Student: How does this 68-residue minibinder sit on its target, bacterial 6,7-dimethyl-8-ribityllumazine synthase?

Target: MTTFLDGQPDGAGRRFAVAVAEFNGDVTGALLDGCLATLRAHGVDDDRITVARVPGAFELPLCCQALAASGRYAAVIALGAVIRGETPHFEHVAGGCREGLMRVMLDQRLPVVFGVLTTDTLDQARRRADPALLTGADAGSRERSEKTAPRSNKGAEAALVALRMADLLSRI

Starting design: PKAVEAKLKYDVEDKGYLWMTFFVTFDDGSTEYQFMAIPVDGKTEDELKERTRQSVKDYYGDDVILIQ

Structure prediction before any mutation:
Amino acid sequence: MTTFLDGQPDGAGRRFAVAVAEFNGDVTGALLDGCLATLRAHGVDDDRITVARVPGAFELPLCCQALAASGRYAAVIALGAVIRGETPHFEHVAGGCREGLMRVMLDQRLPVVFGVLTTDTLDQARRRADPALLTGADAGSRERSEKTAPRSNKGAEAALVALRMADLLSRI
Amino acid sequence: PKAVEAKLKYDVEDKGYLWMTFFVTFDDGSTEYQFMAIPVDGKTEDELKERTRQSVKDYYGDDVILIQ
């Protein structure tokens, strides 16, 4: 019989680190709110969560590397927002961040979750950080053409990934 | 595949929202975890449950059974 390993989103007894970029702070603050709420809901006590703030998304890889290398955390969650219209170097910042975080995850051999929005417009980023899109009069709408994705808060999603991956790796 | 059941597994009230995680089962036997949040301001517990029910049904279809 095939053995299936499914990471459970149970955070009890585990420590998590969150690196959050200050640039686009209204968006990244909402991502952080969703991330922390999700970790707490899944049994991670506040004294087991470390939040590190960095200036922008390009600084996330080094911060996450330091957090991962410390050996204290079951997973690291990177939160940021990079908007095409806000920097002439969008591709360098977004690409460098994504590739740097992938490298950290593989080099340090623990989950480093990419909770960084890379969008063409600020409104797109807000829709991916705003929990109200799921809860207002239209929150349950599944109109796909409106791009109102049912998982509105990327920070909450990243926390779920971190929880499940931490649990999965503990079983391998 | 069509969602059959959504079971509320985890929740927390924080920063004016009820943050919820559902374990969802589909008619082909597949499963997923799904996140939802609703504002709590001005709502009774019954109103929160009804808003949650409507959000789940709007996302997964009217036939899904919500277990809270």

Tutor: Three binder strands lie across target helices and loops. On the first, Y10 meets target A41 and H42, V12 meets A37 and A41, and D14 forms a salt bridge with R40. On the second, W19 covers target G34, A37 and P131, while T21 hydrogen-bonds to H42. On the third, Y33 hydrogen-bonds to target Q8, and F35 touches A156. All structures and outcomes here are computed, and only experiments could confirm them.

Student: What does R51A do in the binder's helix?

Tutor: It comes out far ahead in the prediction and becomes the template, the design that further mutations build on. Neither side chain holds a target contact. The binder shifts and its F35 reaches target N153, but the cause of so large a gain is unclear.

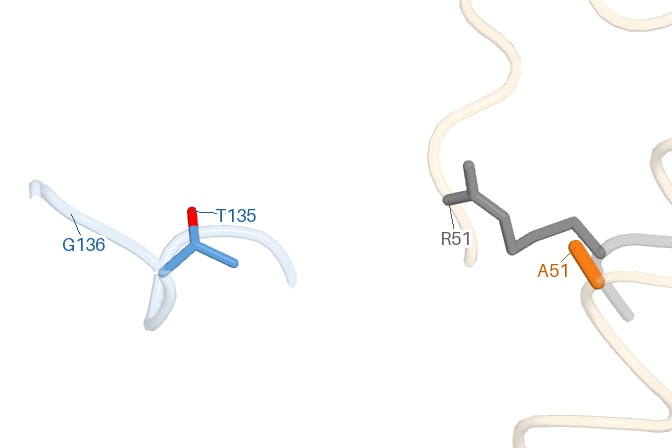
R51A near target T135 and G136, with the old side chain gray, the new one orange and target residues blue. In every panel, a dashed line is a polar contact in that particular model; only those that persist from model to model count as bonds in the text.

Student: And D11Q/D14Y on the first strand?

Tutor: The pair is expected to help, and joins the template. Position 11 only grazes target A41 either way. As the binder shifts, Y14 trades the salt bridge for contact with target D33, L36, A37 and R40. A broad ring may suit that helical surface, though neither mutation is isolated.

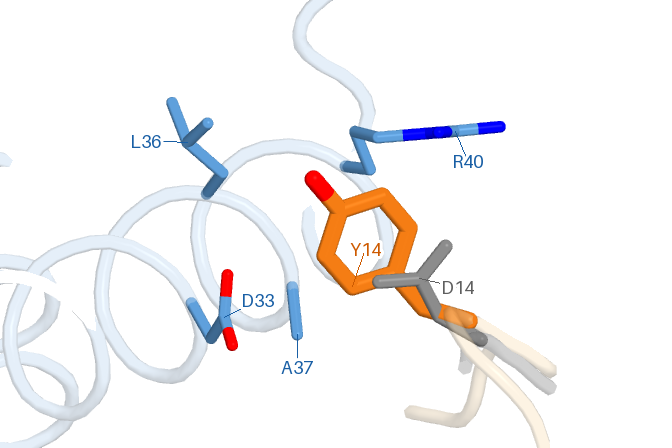
D14Y with target D33, L36, A37 and R40.

Student: What about W19L on the second strand?

Tutor: That candidate is far less likely to bind, by the model. Tryptophan lies against target D33, G34 and A37; with leucine, the binder cannot be placed reliably. The large ring probably fills space beside the glycine.

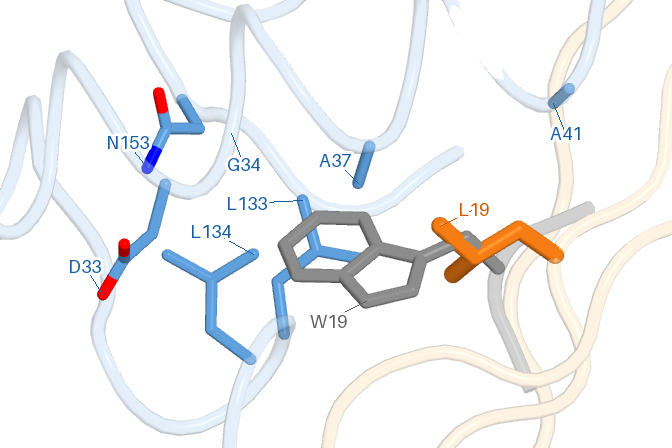
W19L with target D33, G34 and A37.

Student: How does Y10H/F35W fare?

Tutor: It falls far behind in the prediction. H10 gains a hydrogen bond to target A41's backbone but loses P9, while W35 keeps target S152, N153 and A156 but loses E157. Either loss could matter.

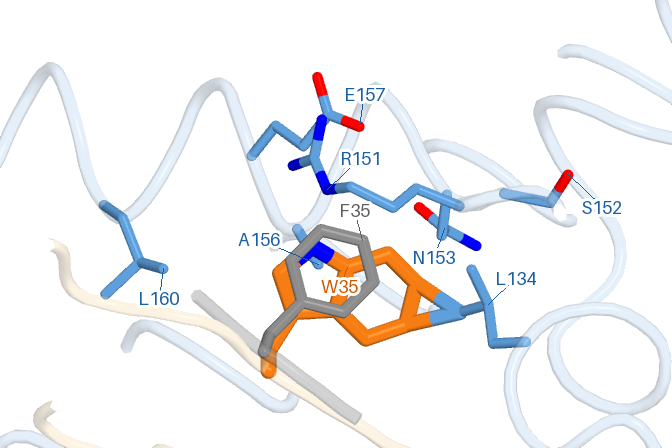
F35W with target S152, N153, A156 and E157.

Student: And F35N/D58Y?

Tutor: This candidate is more likely to bind, by the model, and becomes the template. N35 gives up target S152 and N153, keeps A156 and hydrogen-bonds to E157's backbone. Helix position 58, previously unengaged, reaches target L134, A139 and R144, and binder W19 picks up N153. The credit cannot be divided between the mutations.

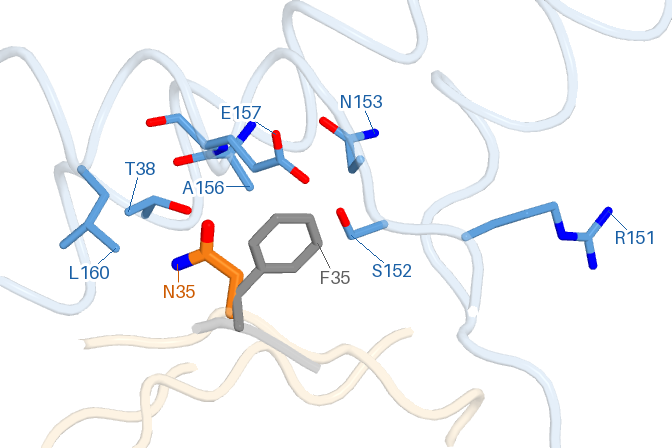
F35N with target N153, A156 and E157.

Student: What happens with Y10Q/S55M?

Tutor: It is expected to hurt. Helix position 55 goes from brushing a target loop to resting on its L134, but Q10 loses target P9, which may outweigh that.

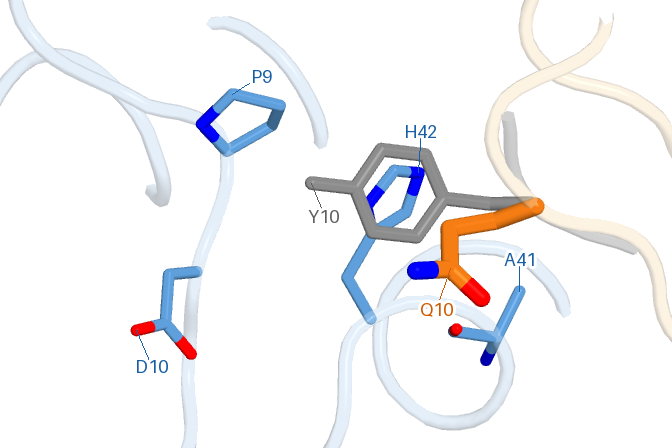
Y10Q with target P9, A41 and H42.

Student: And T21H/A37M, on the second and third strands?

Tutor: The prediction puts it far behind, with no dependable placement. Binder T21 normally meets target H42 and L160, and binder A37 meets P131. Larger side chains may crowd either spot.

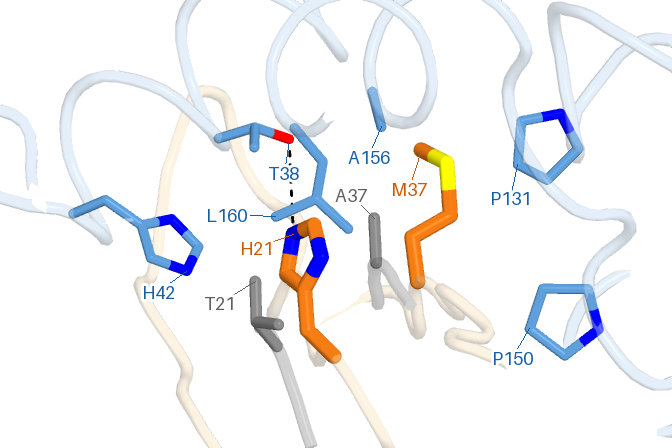
T21H/A37M with target H42, P131 and L160.

Student: How about Y10A/T21V?

Tutor: Binding is less likely, by the model. A10 loses target P9. Valine keeps threonine's shape and neighbours but lacks the hydroxyl that bonds to target H42. Binder N35 also loses its backbone bond, so several losses could contribute.

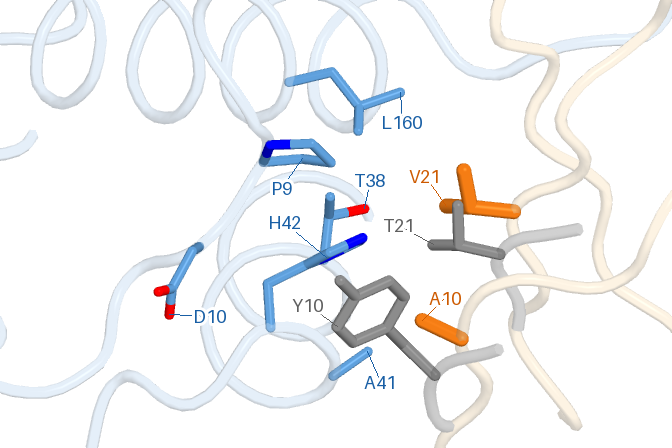
Y10A/T21V with target P9, H42 and L160.

Student: And Y10A/Y58D?

Tutor: It comes out about level in the prediction, so the template stays. A10 loses target P9, D58 abandons tyrosine's contacts, and binder N35 moves its hydrogen bond to target A156's backbone. Apparently neither tyrosine is indispensable.

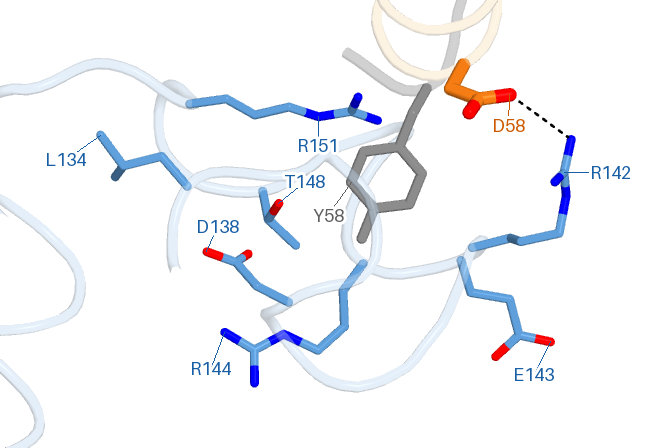
Y58D with target L134 and R144.

Student: What does Y14V/A37I do?

Tutor: The pair is expected to hurt. V14 retains only target A37 from tyrosine's patch. I37 adds target R151, S152 and N153 to P131, and the binder shifts. Those additions may not repay the lost helix coverage.

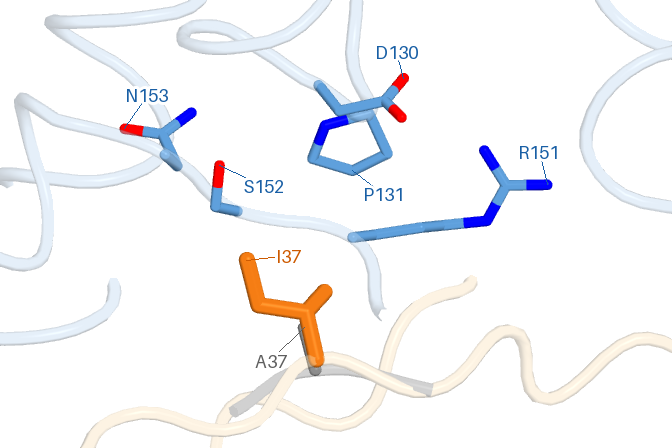
A37I near target P131, R151, S152 and N153, with the old binder laid onto the new pose.

Student: What about Y10L alone?

Tutor: It is much less likely to bind, by the model. Leucine keeps target H42 but loses P9 and A41, and binder Y33 slips off target L160. Since alanine keeps A41, leucine's branched shape may be the trouble.

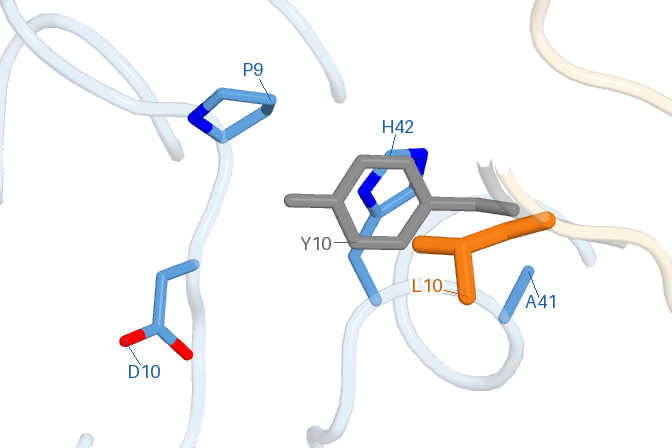
Y10L with target P9, A41 and H42.

Student: And Y10H alone?

Tutor: It comes out behind in the prediction. Histidine keeps target A41 and H42 and bonds to A41's backbone, but misses P9. Alanine misses P9 too, so the contacts explain this only partly.

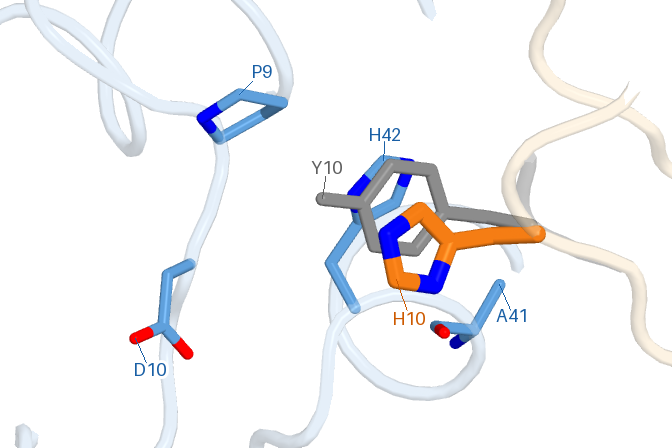
Y10H with target P9, A41 and H42.

Student: How does Y10L/Q11M compare with the template?

Tutor: It is expected to hurt badly. L10 again holds only target H42, and M11 loses glutamine's faint touch on target A41. The result resembles leucine alone.

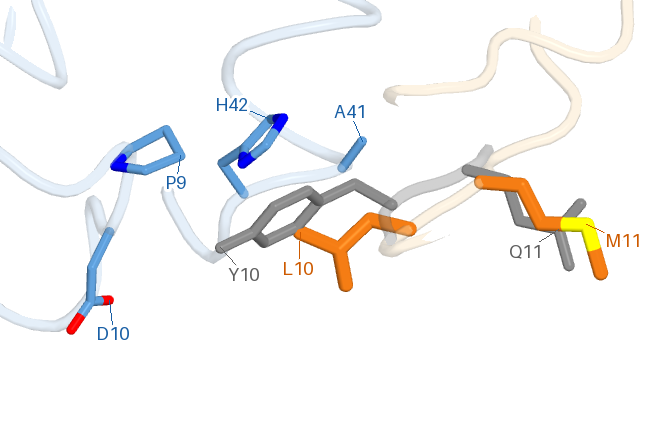
Y10L/Q11M with target P9, A41 and H42.

Student: And Y10A/V12I?

Tutor: The prediction is essentially unchanged. I12 meets the same target A37, R40 and A41 as valine. A10 loses target P9, and binder N35 again switches its bond to target A156, which may compensate.

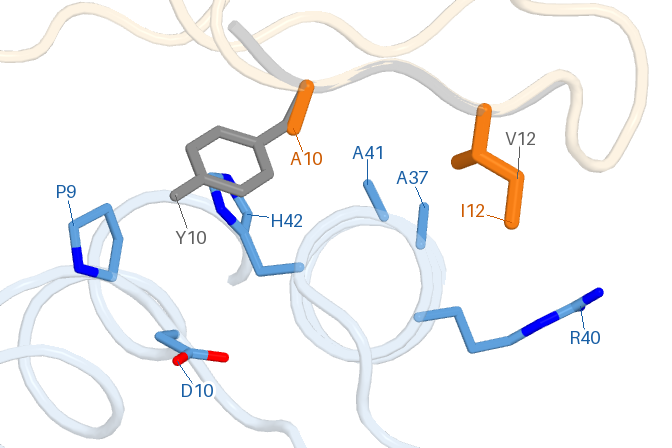
Y10A/V12I with target P9, A37, R40 and A41.

Student: What about S55A/Y58D in the helix?

Tutor: It is about as likely to bind, by the model. Position 55 only skims the target either way, and D58 gives up target L134, A139 and R144. That patch seems to contribute little.

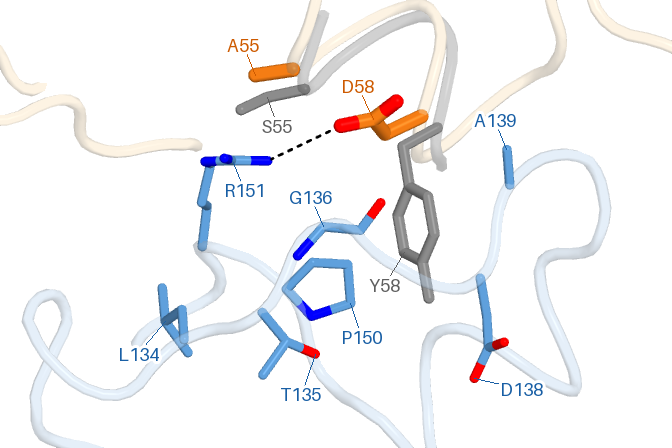
S55A/Y58D with target L134, A139 and R151.

Student: And Y14K?

Tutor: It lands far behind in the prediction. Tyrosine spans target D33, L36, A37 and R40, whereas lysine leaves the binder's position uncertain. Losing the ring and putting positive charge near R40 could both count.

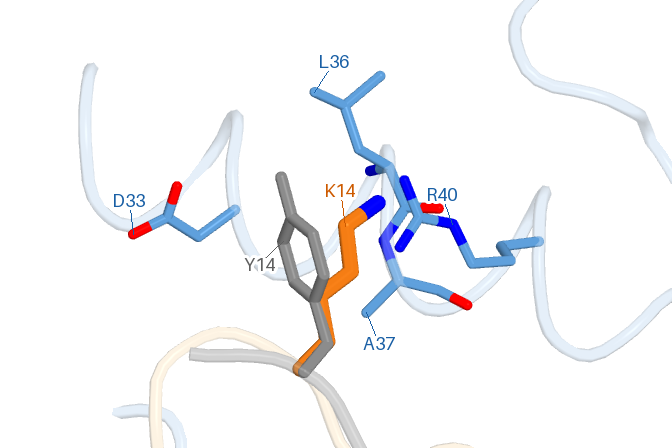
Y14K laid onto the earlier design's pose, with target D33, L36, A37 and R40.

Student: How does W19S/Y33F do?

Tutor: It is less likely to bind, by the model. Serine surrenders nearly all of tryptophan's coverage. F33 keeps target P9 and R164 but loses L160 and, lacking a hydroxyl, the bond to Q8. Either mutation could be responsible.

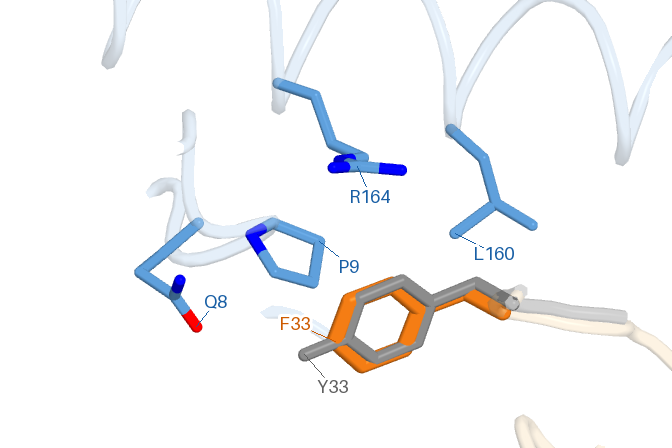
Y33F with target Q8, P9, L160 and R164.

Student: And K57Y/Y58N?

Tutor: It is expected to make little difference. Y57 loses lysine's glancing contact with target R144, N58 only brushes the target, and binder Y10 gains a hydrogen bond to target D10. This stretch of helix again looks tolerant.

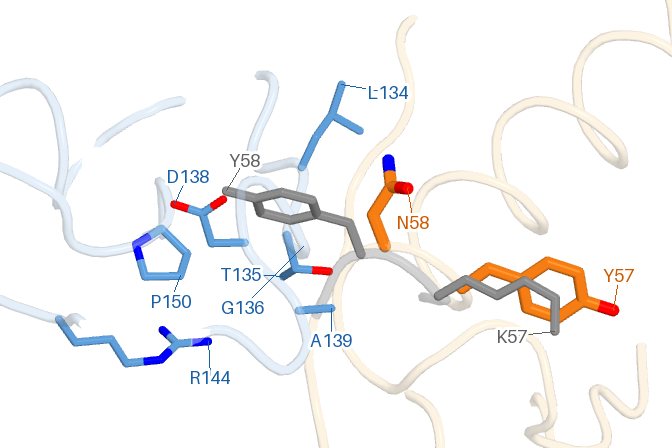
K57Y/Y58N with target L134, A139 and R144.

Student: Which design leads overall?

Tutor: The template carrying D11Q/D14Y/F35N/R51A/D58Y. It is far more likely to bind than the start, by the model, and its interface is confidently predicted.

Final design: PKAVEAKLKYQVEYKGYLWMTFFVTFDDGSTEYQNMAIPVDGKTEDELKEATRQSVKYYYGDDVILIQ

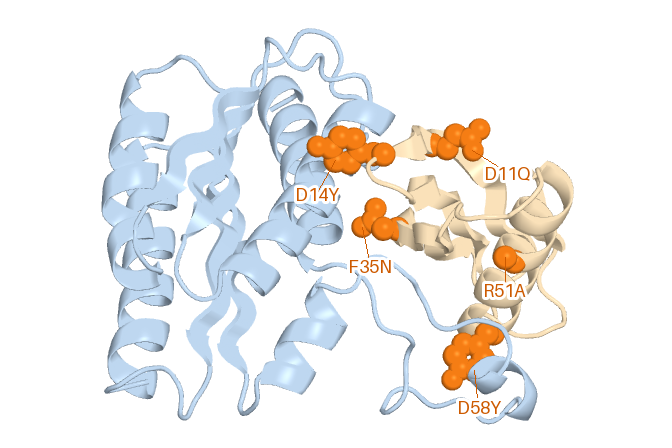
The final complex, target pale blue and binder pale orange, with side chains that differ from the start as orange spheres.

Student: So what does this target want from a binder?

Tutor: The predictions favor broad aromatics, binder Y14 and W19, against the target helix around D33 and A37. They favor tyrosine at binder position 10, beside target P9, A41 and H42, although alanine is tolerated in some pairs. Paired mutations suggest keeping the hydroxyls of binder T21 and Y33, a small residue at 37, and asparagine at 35 to reach the target backbone. In the binder's helix, alanine is favored over arginine at 51 for unclear reasons, while 58 accepts several side chains. The predictions argue against leucine at 10 or 19, histidine at 10, lysine at 14, and enlarging 21 and 37 together.